How can an antibody hold a surface where greasy side chains lie among charged ones? This site, on a YdhG-like domain-containing protein from Flavobacteriaceae, combines a helical stretch bearing leucine, tyrosine, valine and several basic residues with a strand and loops of mixed charge. Covering such a surface means displacing water from polar groups as well as nonpolar ones. The structures and binding effects described here are all predictions, and none was measured.

Target sequence: MEHETITNPLYIDVALRRMIKKHLPHLQIRKDDSSGFEAAGTIPTQQGKQKVDGFYFASTVPKPNDCRLYFFPIYTDPSLFENLDPVLRKCLKGKSCFHIKKMDDSLKSSIEAMIDKGISLYKEKGLLTS

Starting antibody Fv: VH: QVQLQESGPGLVAPSQSLSITCTVSGFSLRNFNVNWVRQPPGKGLEWLGMISTRSSTTYNSALKSRLSISKDNSKSQVFLKMNSLHTDDTARYYCARENLGGLDYWGQGTTVTVSS VL: DIVLTQSPASLSASVGETVTITCRASGNIGVRVAWYQQKQGKSPQLLVYYAKLLQDGVPSRFSGSGSGTQYSLKINSLQPDDFGSYYCQHISNPRTFGGGTKLEIK

Structure prediction before any mutation:
Amino acid sequence: MEHETITNPLYIDVALRRMIKKHLPHLQIRKDDSSGFEAAGTIPTQQGKQKVDGFYFASTVPKPNDCRLYFFPIYTDPSLFENLDPVLRKCLKGKSCFHIKKMDDSLKSSIEAMIDKGISLYKEKGLLTS
Amino acid sequence: QVQLQESGPGLVAPSQSLSITCTVSGFSLRNFNVNWVRQPPGKGLEWLGMISTRSSTTYNSALKSRLSISKDNSKSQVFLKMNSLHTDDTARYYCARENLGGLDYWGQGTTVTVSS
Amino acid sequence: DIVLTQSPASLSASVGETVTITCRASGNIGVRVAWYQQKQGKSPQLLVYYAKLLQDGVPSRFSGSGSGTQYSLKINSLQPDDFGSYYCQHISNPRTFGGGTKLEIK
């Protein structure tokens, strides 16, 4: 069991990628390299004016001082996420970008729960294959 | 379970082209990058190139002009082509799955001998 | 491109000893470093990713460390199965391997 707080953005990033990859094959991975990571749903649809092969779900981008988690479900359905863990909500800058500077086991669990809720939302909307 | 298997020509003449197929199972090529690596007899590992989840490619800069990597997601196959073969291209050729900053599953490799 | 220099190129040791293999990069590569073990006649196997994270199923007597340009793989209490070749790799642009270290029975 891990008891340590993760403060290195690169290790925060790998933890976030693992959380998102837990939901394969319901998601597809658009990018997975040293500069970033991006996942989308698996059903072709419209997103704005563009035809896409899956609705955007989440991205991670490691920065020198934090890791950015872009989480689109909170942008599209903010009322579903009204009861976020207060520590996690404090990381939210703007409408969908979390700046994560450190991650203990509690914050890790809160992010996992938020991601799970986003997956459930996308399944309900018919954006993920079963 | 996760498996990768290479299939290649065995013996190829110099100046000809090499084609190797990597067939994967237990995961989707839509979700993992795949790398090609070779190992000349008695020597170390040499990275050749990679194809991403979205089919973008990067190559070893020294070999880039001779290499082409492609894939067919529906057939679960990744393809390596190398042109203008030299005897120095004799090696065991591997495909490997990339996950979380490591090549976590490898094929058993296929030996290609370049000889007249 | 980044060059990885492994040292030593070969190493003799006895069962039960502790050994350390080093990998030096020509520039800062972050922690996107992997370590592989290759036994004679077999495919490489991943031991460590992100410099220090153990792949599932790898014994805890293996450990990785390092940052910036200097990385190490440590093997505590060598077992007979540990003899073979070890490679470091930078997994970024490009995905460069080190030259390898052959670990032999003394």

HC and LC denote the antibody's heavy and light chains, and CDRs are its binding loops. Residues are numbered sequentially along each chain, without an antibody numbering scheme. Each round edits the best design so far and is compared with it.

## Round 1: HC Thr53

What happens when HC p.Thr53Ser removes a methyl group from CDR-H2?

Result: The edit is predicted to weaken binding and is dropped. Threonine both hydrogen-bonds to the backbone of target Ile29 and rests against that residue. Serine keeps the bond but loses the close fit, which suggests that the methyl is useful. A hydrogen bond between LC Ser92 and target Ser34 also disappears and may share the blame.

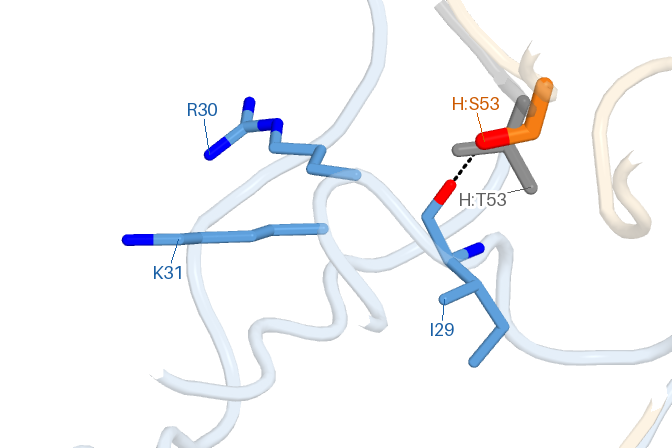
HC p.Thr53Ser beside target Ile29, Arg30 and Lys31, with the old side chain in gray, the new one in orange and target residues in blue. Throughout, dashed lines are the polar contacts of just the one model drawn; the discussion ignores those that don't recur across predictions.

## Round 2: HC Arg54

How does HC p.Arg54Ser, replacing a long basic side chain in CDR-H2 with a short neutral one, fare?

Result: Computed binding is essentially unchanged, and the starting design stays. Arginine lies along target Arg30 and forms a salt bridge with target Asp53, whereas serine only grazes Arg30. Elsewhere, HC Leu100 gains contact with target Arg17. The bridge may be worth little overall, since water competes for charged groups and the neighboring Arg30 is also positive.

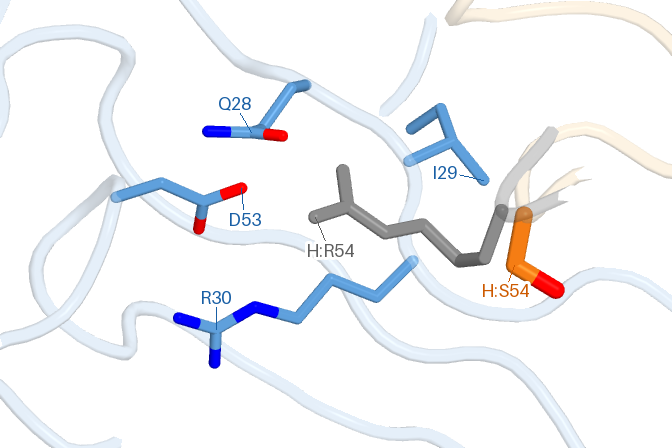
HC p.Arg54Ser with target Gln28, Ile29, Arg30 and Asp53.

## Round 3: HC Arg30

What follows from HC p.Arg30Thr, which removes a charge from CDR-H1?

Result: The calculation shows no real preference, so the edit is not kept. The antibody's arginine only brushes target Gln28, Ile29 and Thr42, and threonine retains just a faint contact with Ile29. This position appears to sit at the rim, with little to lose.

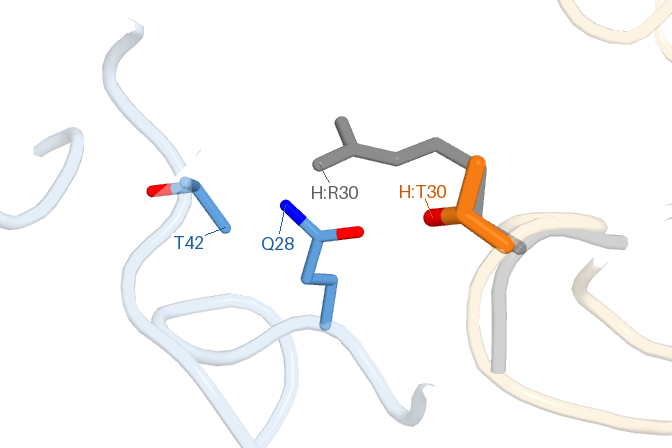
HC p.Arg30Thr with target Gln28 and Thr42.

## Round 4: LC Arg32 and Arg95

What is the effect of LC p.Arg32Tyr + p.Arg95Lys, in CDR-L1 and CDR-L3 respectively?

Result: The pair is predicted to boost binding and is carried forward in the best design so far. LC Arg32 contacts target Ser34 but holds its positive charge near target Arg17. Tyrosine removes that pairing, keeps the Ser34 contact and also lies against target Leu10. HC Leu100 gains contact with Arg17 too.

Neither arginine nor lysine at LC position 95 engages the target consistently. Relief of repulsion and added nonpolar contact at position 32 therefore offer the likelier explanation, although neither edit is tested alone.

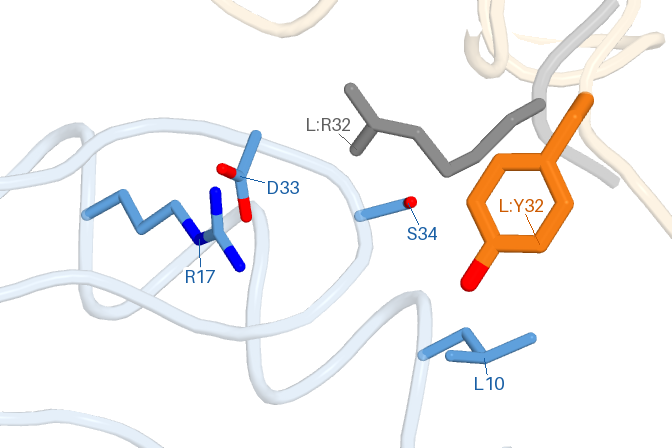
LC p.Arg32Tyr with target Leu10, Arg17, Asp33 and Ser34.

## Round 5: HC Leu100

How does the design respond when HC p.Leu100Gly removes a side chain from CDR-H3?

Result: Computed binding goes down, and leucine stays. It nestles against Val14, Arg17, Arg18 and Lys21 on the target helix, a plausible fit because arginine and lysine have hydrocarbon stems beneath their charged tips. Glycine merely skims target Lys21 and Asp32, and HC Asn33 loses its hydrogen bond to the Asp32 backbone. Lost packing, perhaps with a looser loop, probably accounts for the decline.

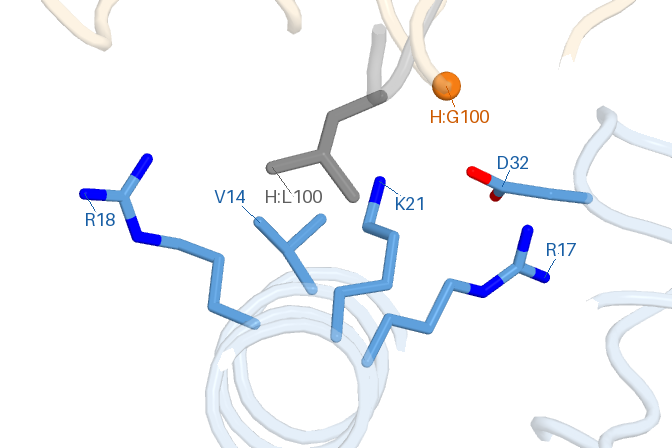
HC p.Leu100Gly with target Val14, Arg17, Arg18, Lys21 and Asp32.

## Round 6: HC Arg54

What does reversing a charge in CDR-H2 with HC p.Arg54Glu do?

Result: This variant underperforms in silico and is set aside. In the best design so far, HC Arg54 hydrogen-bonds to target Gln28, pairs with target Asp53 and lies against the similarly charged target Arg30. Glutamate retains only the Arg30 contact, without forming a salt bridge. Since serine also gives up the bridge to Asp53 at no apparent cost, the penalty may come from bringing a negative charge near that aspartate.

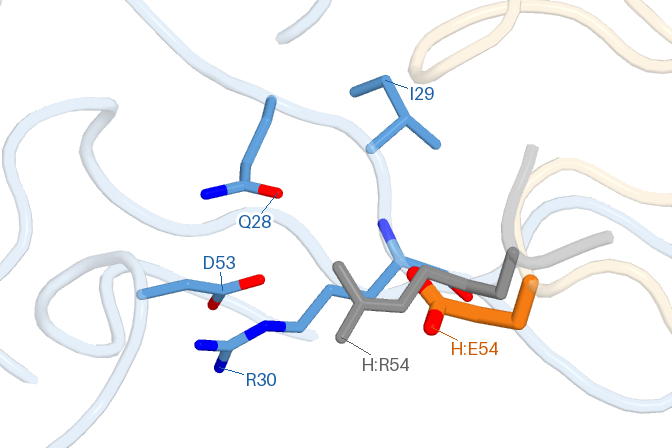
HC p.Arg54Glu with target Gln28, Ile29, Arg30 and Asp53.

## Round 7: HC Arg54

How does a nonpolar side chain, introduced by HC p.Arg54Leu, compare at the same position?

Result: Predicted binding holds about level, and arginine is retained. Leucine still leans on target Arg30 but gives up the bonds to target Gln28 and Asp53, while shedding the unfavorable pairing of positive charges. Leucine and glutamate make the same contact yet fare differently, which supports the inference that negative charge is the difficulty.

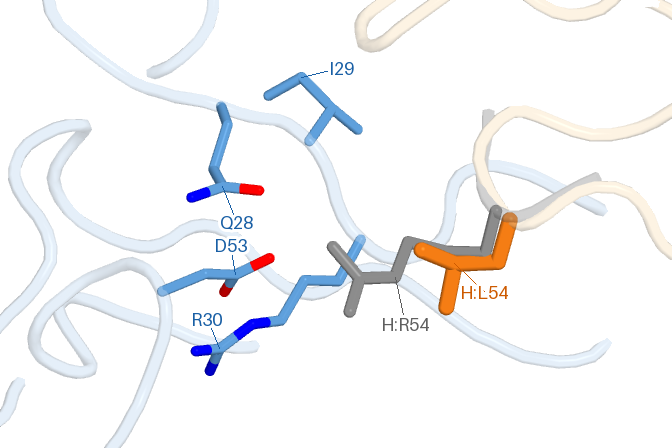
HC p.Arg54Leu with target Gln28, Ile29, Arg30 and Asp53.

## Round 8: HC Asn33 and Leu100

What comes of HC p.Asn33Asp + p.Leu100Gly, which adds an acid in CDR-H1 to the glycine edit in CDR-H3?

Result: The combination is strongly disfavored by the calculation and is discarded. Glycine again surrenders leucine's fit against the target helix. HC Asp33 makes only glancing contact with target Asp32, whose backbone the asparagine hydrogen-bonds.

The decline is larger than with glycine alone, so aspartate seems to add harm. That hydrogen bond is already missing in round 5, making repulsion between the two aspartates a plausible source of the extra cost.

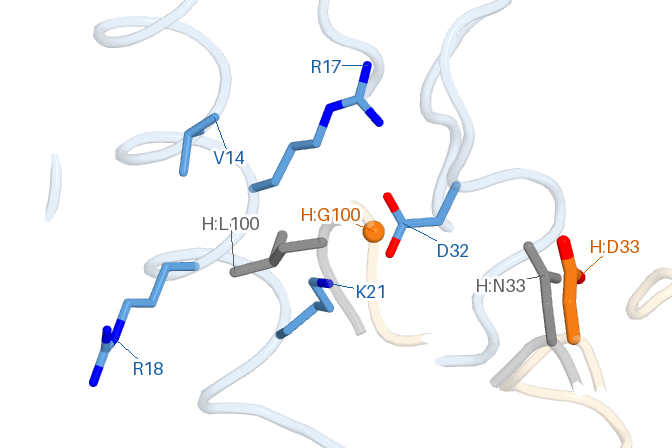
HC p.Asn33Asp + p.Leu100Gly with target Val14, Arg17, Arg18, Lys21 and Asp32.

## Round 9: HC Phe32 and LC Lys52

What do the conservative edits HC p.Phe32Tyr + LC p.Lys52Arg, in CDR-H1 and CDR-L2, bring?

Result: Computed binding hardly moves, and neither is adopted. Tyrosine covers target Leu24 as phenylalanine does, and arginine rests on target Tyr11 as lysine does. Each replacement preserves the relevant feature, an aromatic ring or a long basic side chain, which probably explains the tie.

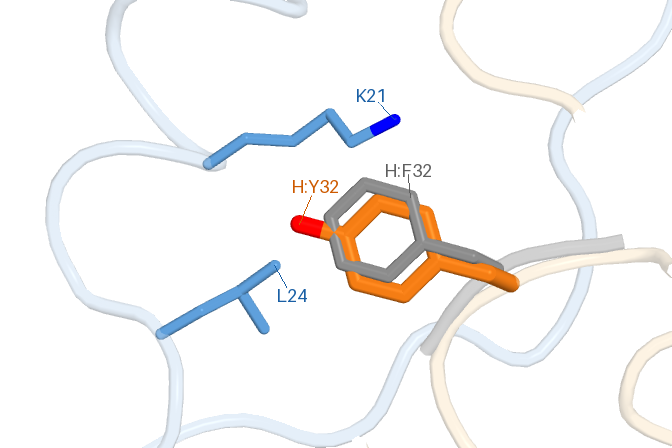
HC p.Phe32Tyr with target Lys21 and Leu24.

## Round 10: LC Gly30

What happens when LC p.Gly30Leu adds a branched nonpolar side chain to CDR-L1?

Result: The edit is predicted to strengthen binding and joins the best design so far. Glycine has no lasting contact with the target, while leucine just reaches target Leu10. So light a touch does not fully explain the gain. Leucine may extend the nonpolar cover over Leu10 or restrict the loop's flexibility, but both ideas are conjecture.

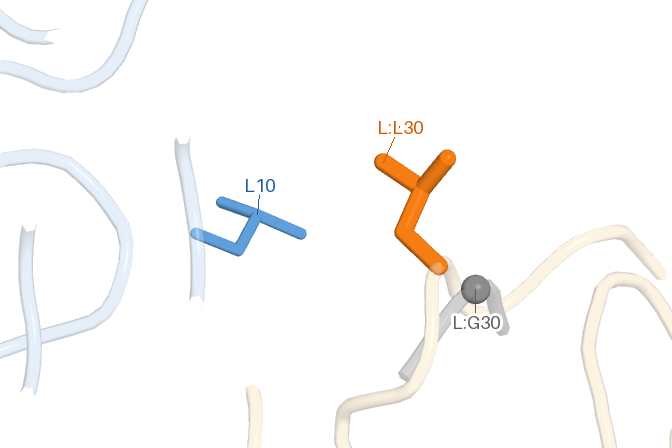
LC p.Gly30Leu with target Leu10.

## Round 11: LC Tyr32 and Asp56

How does LC p.Tyr32Gly + p.Asp56Pro, removing a ring from CDR-L1 and placing proline in CDR-L2, perform?

Result: Computed binding goes down sharply, and both edits are dropped. Glycine loses tyrosine's contacts with target Leu10 and Ser34, and proline loses aspartate's faint contact with target Arg18. LC Val31 gains contact with Ser34 but leaves target Tyr11, while HC Leu100 parts from Arg18. Removing the ring plausibly unsettles the fit along the helix, though the lost charge or proline's backbone constraint could contribute.

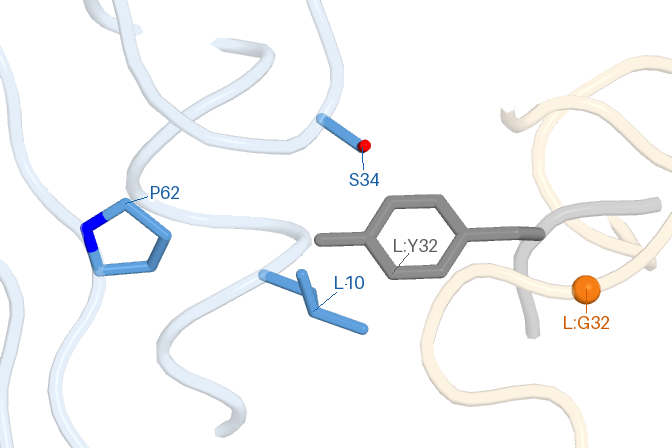
LC p.Tyr32Gly with target Leu10, Ser34 and Pro62.

## Round 12: HC Leu100 and LC Val31

What is the outcome of HC p.Leu100Tyr + LC p.Val31Trp, which puts aromatic rings in CDR-H3 and CDR-L1?

Result: The pair is predicted to diminish binding and is not kept. In the best design so far, HC Leu100 meets target Arg17 and Arg18; tyrosine meets Arg18 and Lys21 instead. LC Val31 sits snugly against target Leu10 and Tyr11, whereas tryptophan only brushes these and Asn8. LC Tyr50 also shifts its packing from Tyr11 to Leu10. The rings may be too bulky to seat well, but their separate effects are unknown.

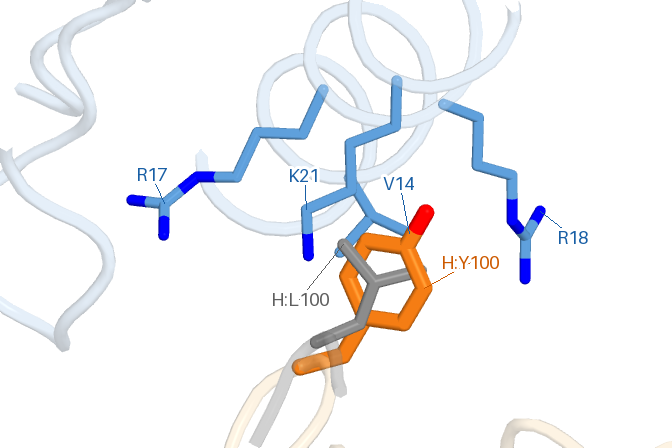
HC p.Leu100Tyr with target Val14, Arg17, Arg18 and Lys21.

## Round 13: HC Leu100

How does HC p.Leu100Val, a shorter nonpolar side chain in CDR-H3, compare?

Result: Valine underperforms in silico, so leucine remains. The new side chain contacts target Val14 but gives up target Arg17 and Arg18. Taken with the glycine and tyrosine variants, this suggests that leucine's reach and shape matter, and that hydrophobicity alone is insufficient.

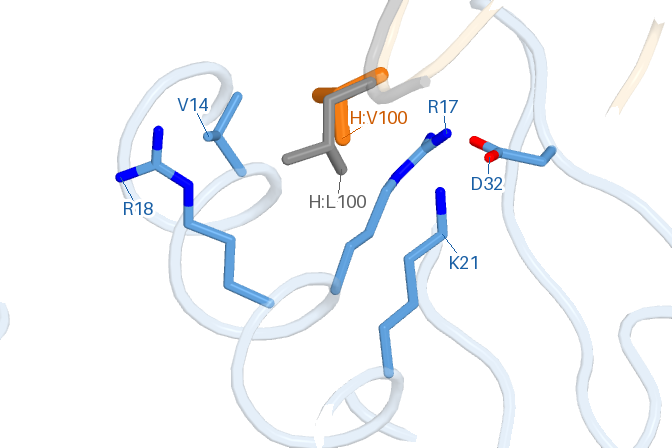
HC p.Leu100Val with target Val14, Arg17, Arg18, Lys21 and Asp32.

## Round 14: LC Tyr49

What follows when LC p.Tyr49Ala trims an aromatic framework residue?

Result: The calculation finds little difference, and the edit is left out. Tyrosine hydrogen-bonds to target Arg18, while alanine makes no sustained contact. Elsewhere, HC Thr53 exchanges a hydrogen bond to the backbone of target Arg30 for packing against target Ile29. The bond to Arg18 seems dispensable, perhaps because water can replace it.

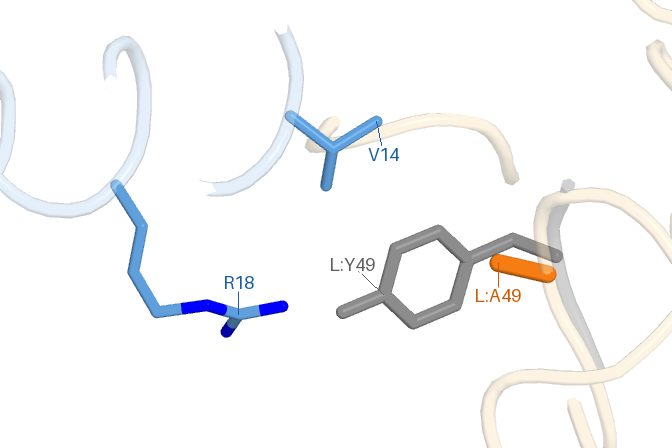
LC p.Tyr49Ala with target Val14 and Arg18.

## Round 15: HC Asn31 and Phe32

What does changing neighboring CDR-H1 residues with HC p.Asn31His + p.Phe32Met do?

Result: The pair is disfavored by the calculation and is dropped. Asparagine contacts target Leu24 and Ile29 and hydrogen-bonds to the Ile29 backbone. Histidine keeps Leu24 but turns to target Pro25 and the backbone of target Leu27. Methionine only grazes target Lys21 and Leu24, losing phenylalanine's firm contact with the latter. HC Thr53 makes the same exchange as in round 14. Either the relocated histidine bond or the missing ring could explain the decline.

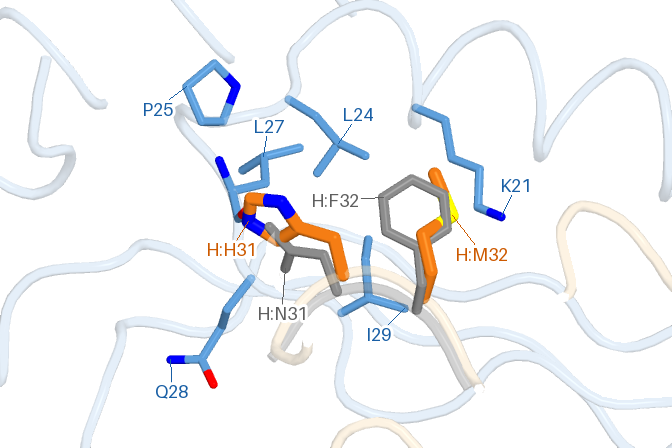
HC p.Asn31His + p.Phe32Met with target Lys21, Leu24, Pro25, Leu27, Gln28 and Ile29.

## The resulting design

The overall best comes from round 10 and carries LC p.Gly30Leu + p.Arg32Tyr + p.Arg95Lys, with HC unchanged. It is predicted to bind far better than the starting antibody, and its interface is modelled with confidence.

Final sequence: VH: QVQLQESGPGLVAPSQSLSITCTVSGFSLRNFNVNWVRQPPGKGLEWLGMISTRSSTTYNSALKSRLSISKDNSKSQVFLKMNSLHTDDTARYYCARENLGGLDYWGQGTTVTVSS VL: DIVLTQSPASLSASVGETVTITCRASGNILVYVAWYQQKQGKSPQLLVYYAKLLQDGVPSRFSGSGSGTQYSLKINSLQPDDFGSYYCQHISNPKTFGGGTKLEIK

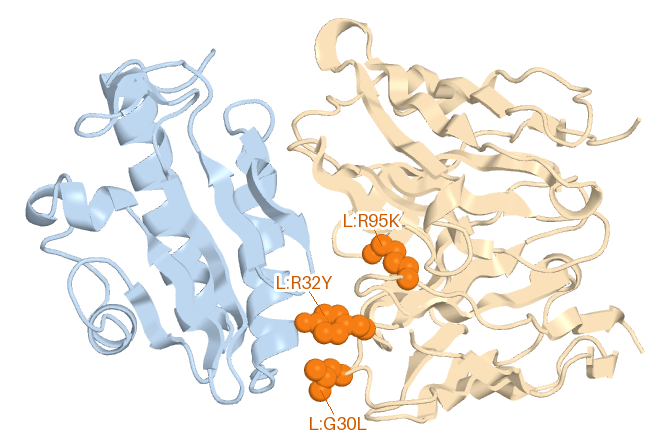
The whole final complex, with the target in pale blue, the antibody in pale orange and side chains that differ from the start as orange spheres.

## What this target wants

Along the target helix, the predictions favor well-fitted nonpolar contact. HC position 100 does best with leucine against target Arg17 and Arg18. Around target Leu10, the favored arrangement is leucine, valine and tyrosine at LC positions 30, 31 and 32, though only the leucine is tested alone. LC Tyr50, Lys52 and Leu53 cover target Tyr11 in the model.

Along the target strand, the calculation favors keeping small, neutral hydrogen-bonding residues: HC Asn31 and Thr53 at the Ile29 backbone, and HC Asn33 at the Asp32 backbone. An aromatic ring at HC position 32 appears to suit target Leu24. HC positions 30 and 54 and LC position 49 tolerate the neutral replacements tried, even where a salt bridge or hydrogen bond is lost.

The predictions argue against acids at HC positions 33 and 54, near the target's aspartates, and against shortening HC Leu100 or Thr53. With less certainty, because the edits come in pairs, they also discourage arginine or glycine at LC position 32 and bulky rings at LC position 31 and HC position 100.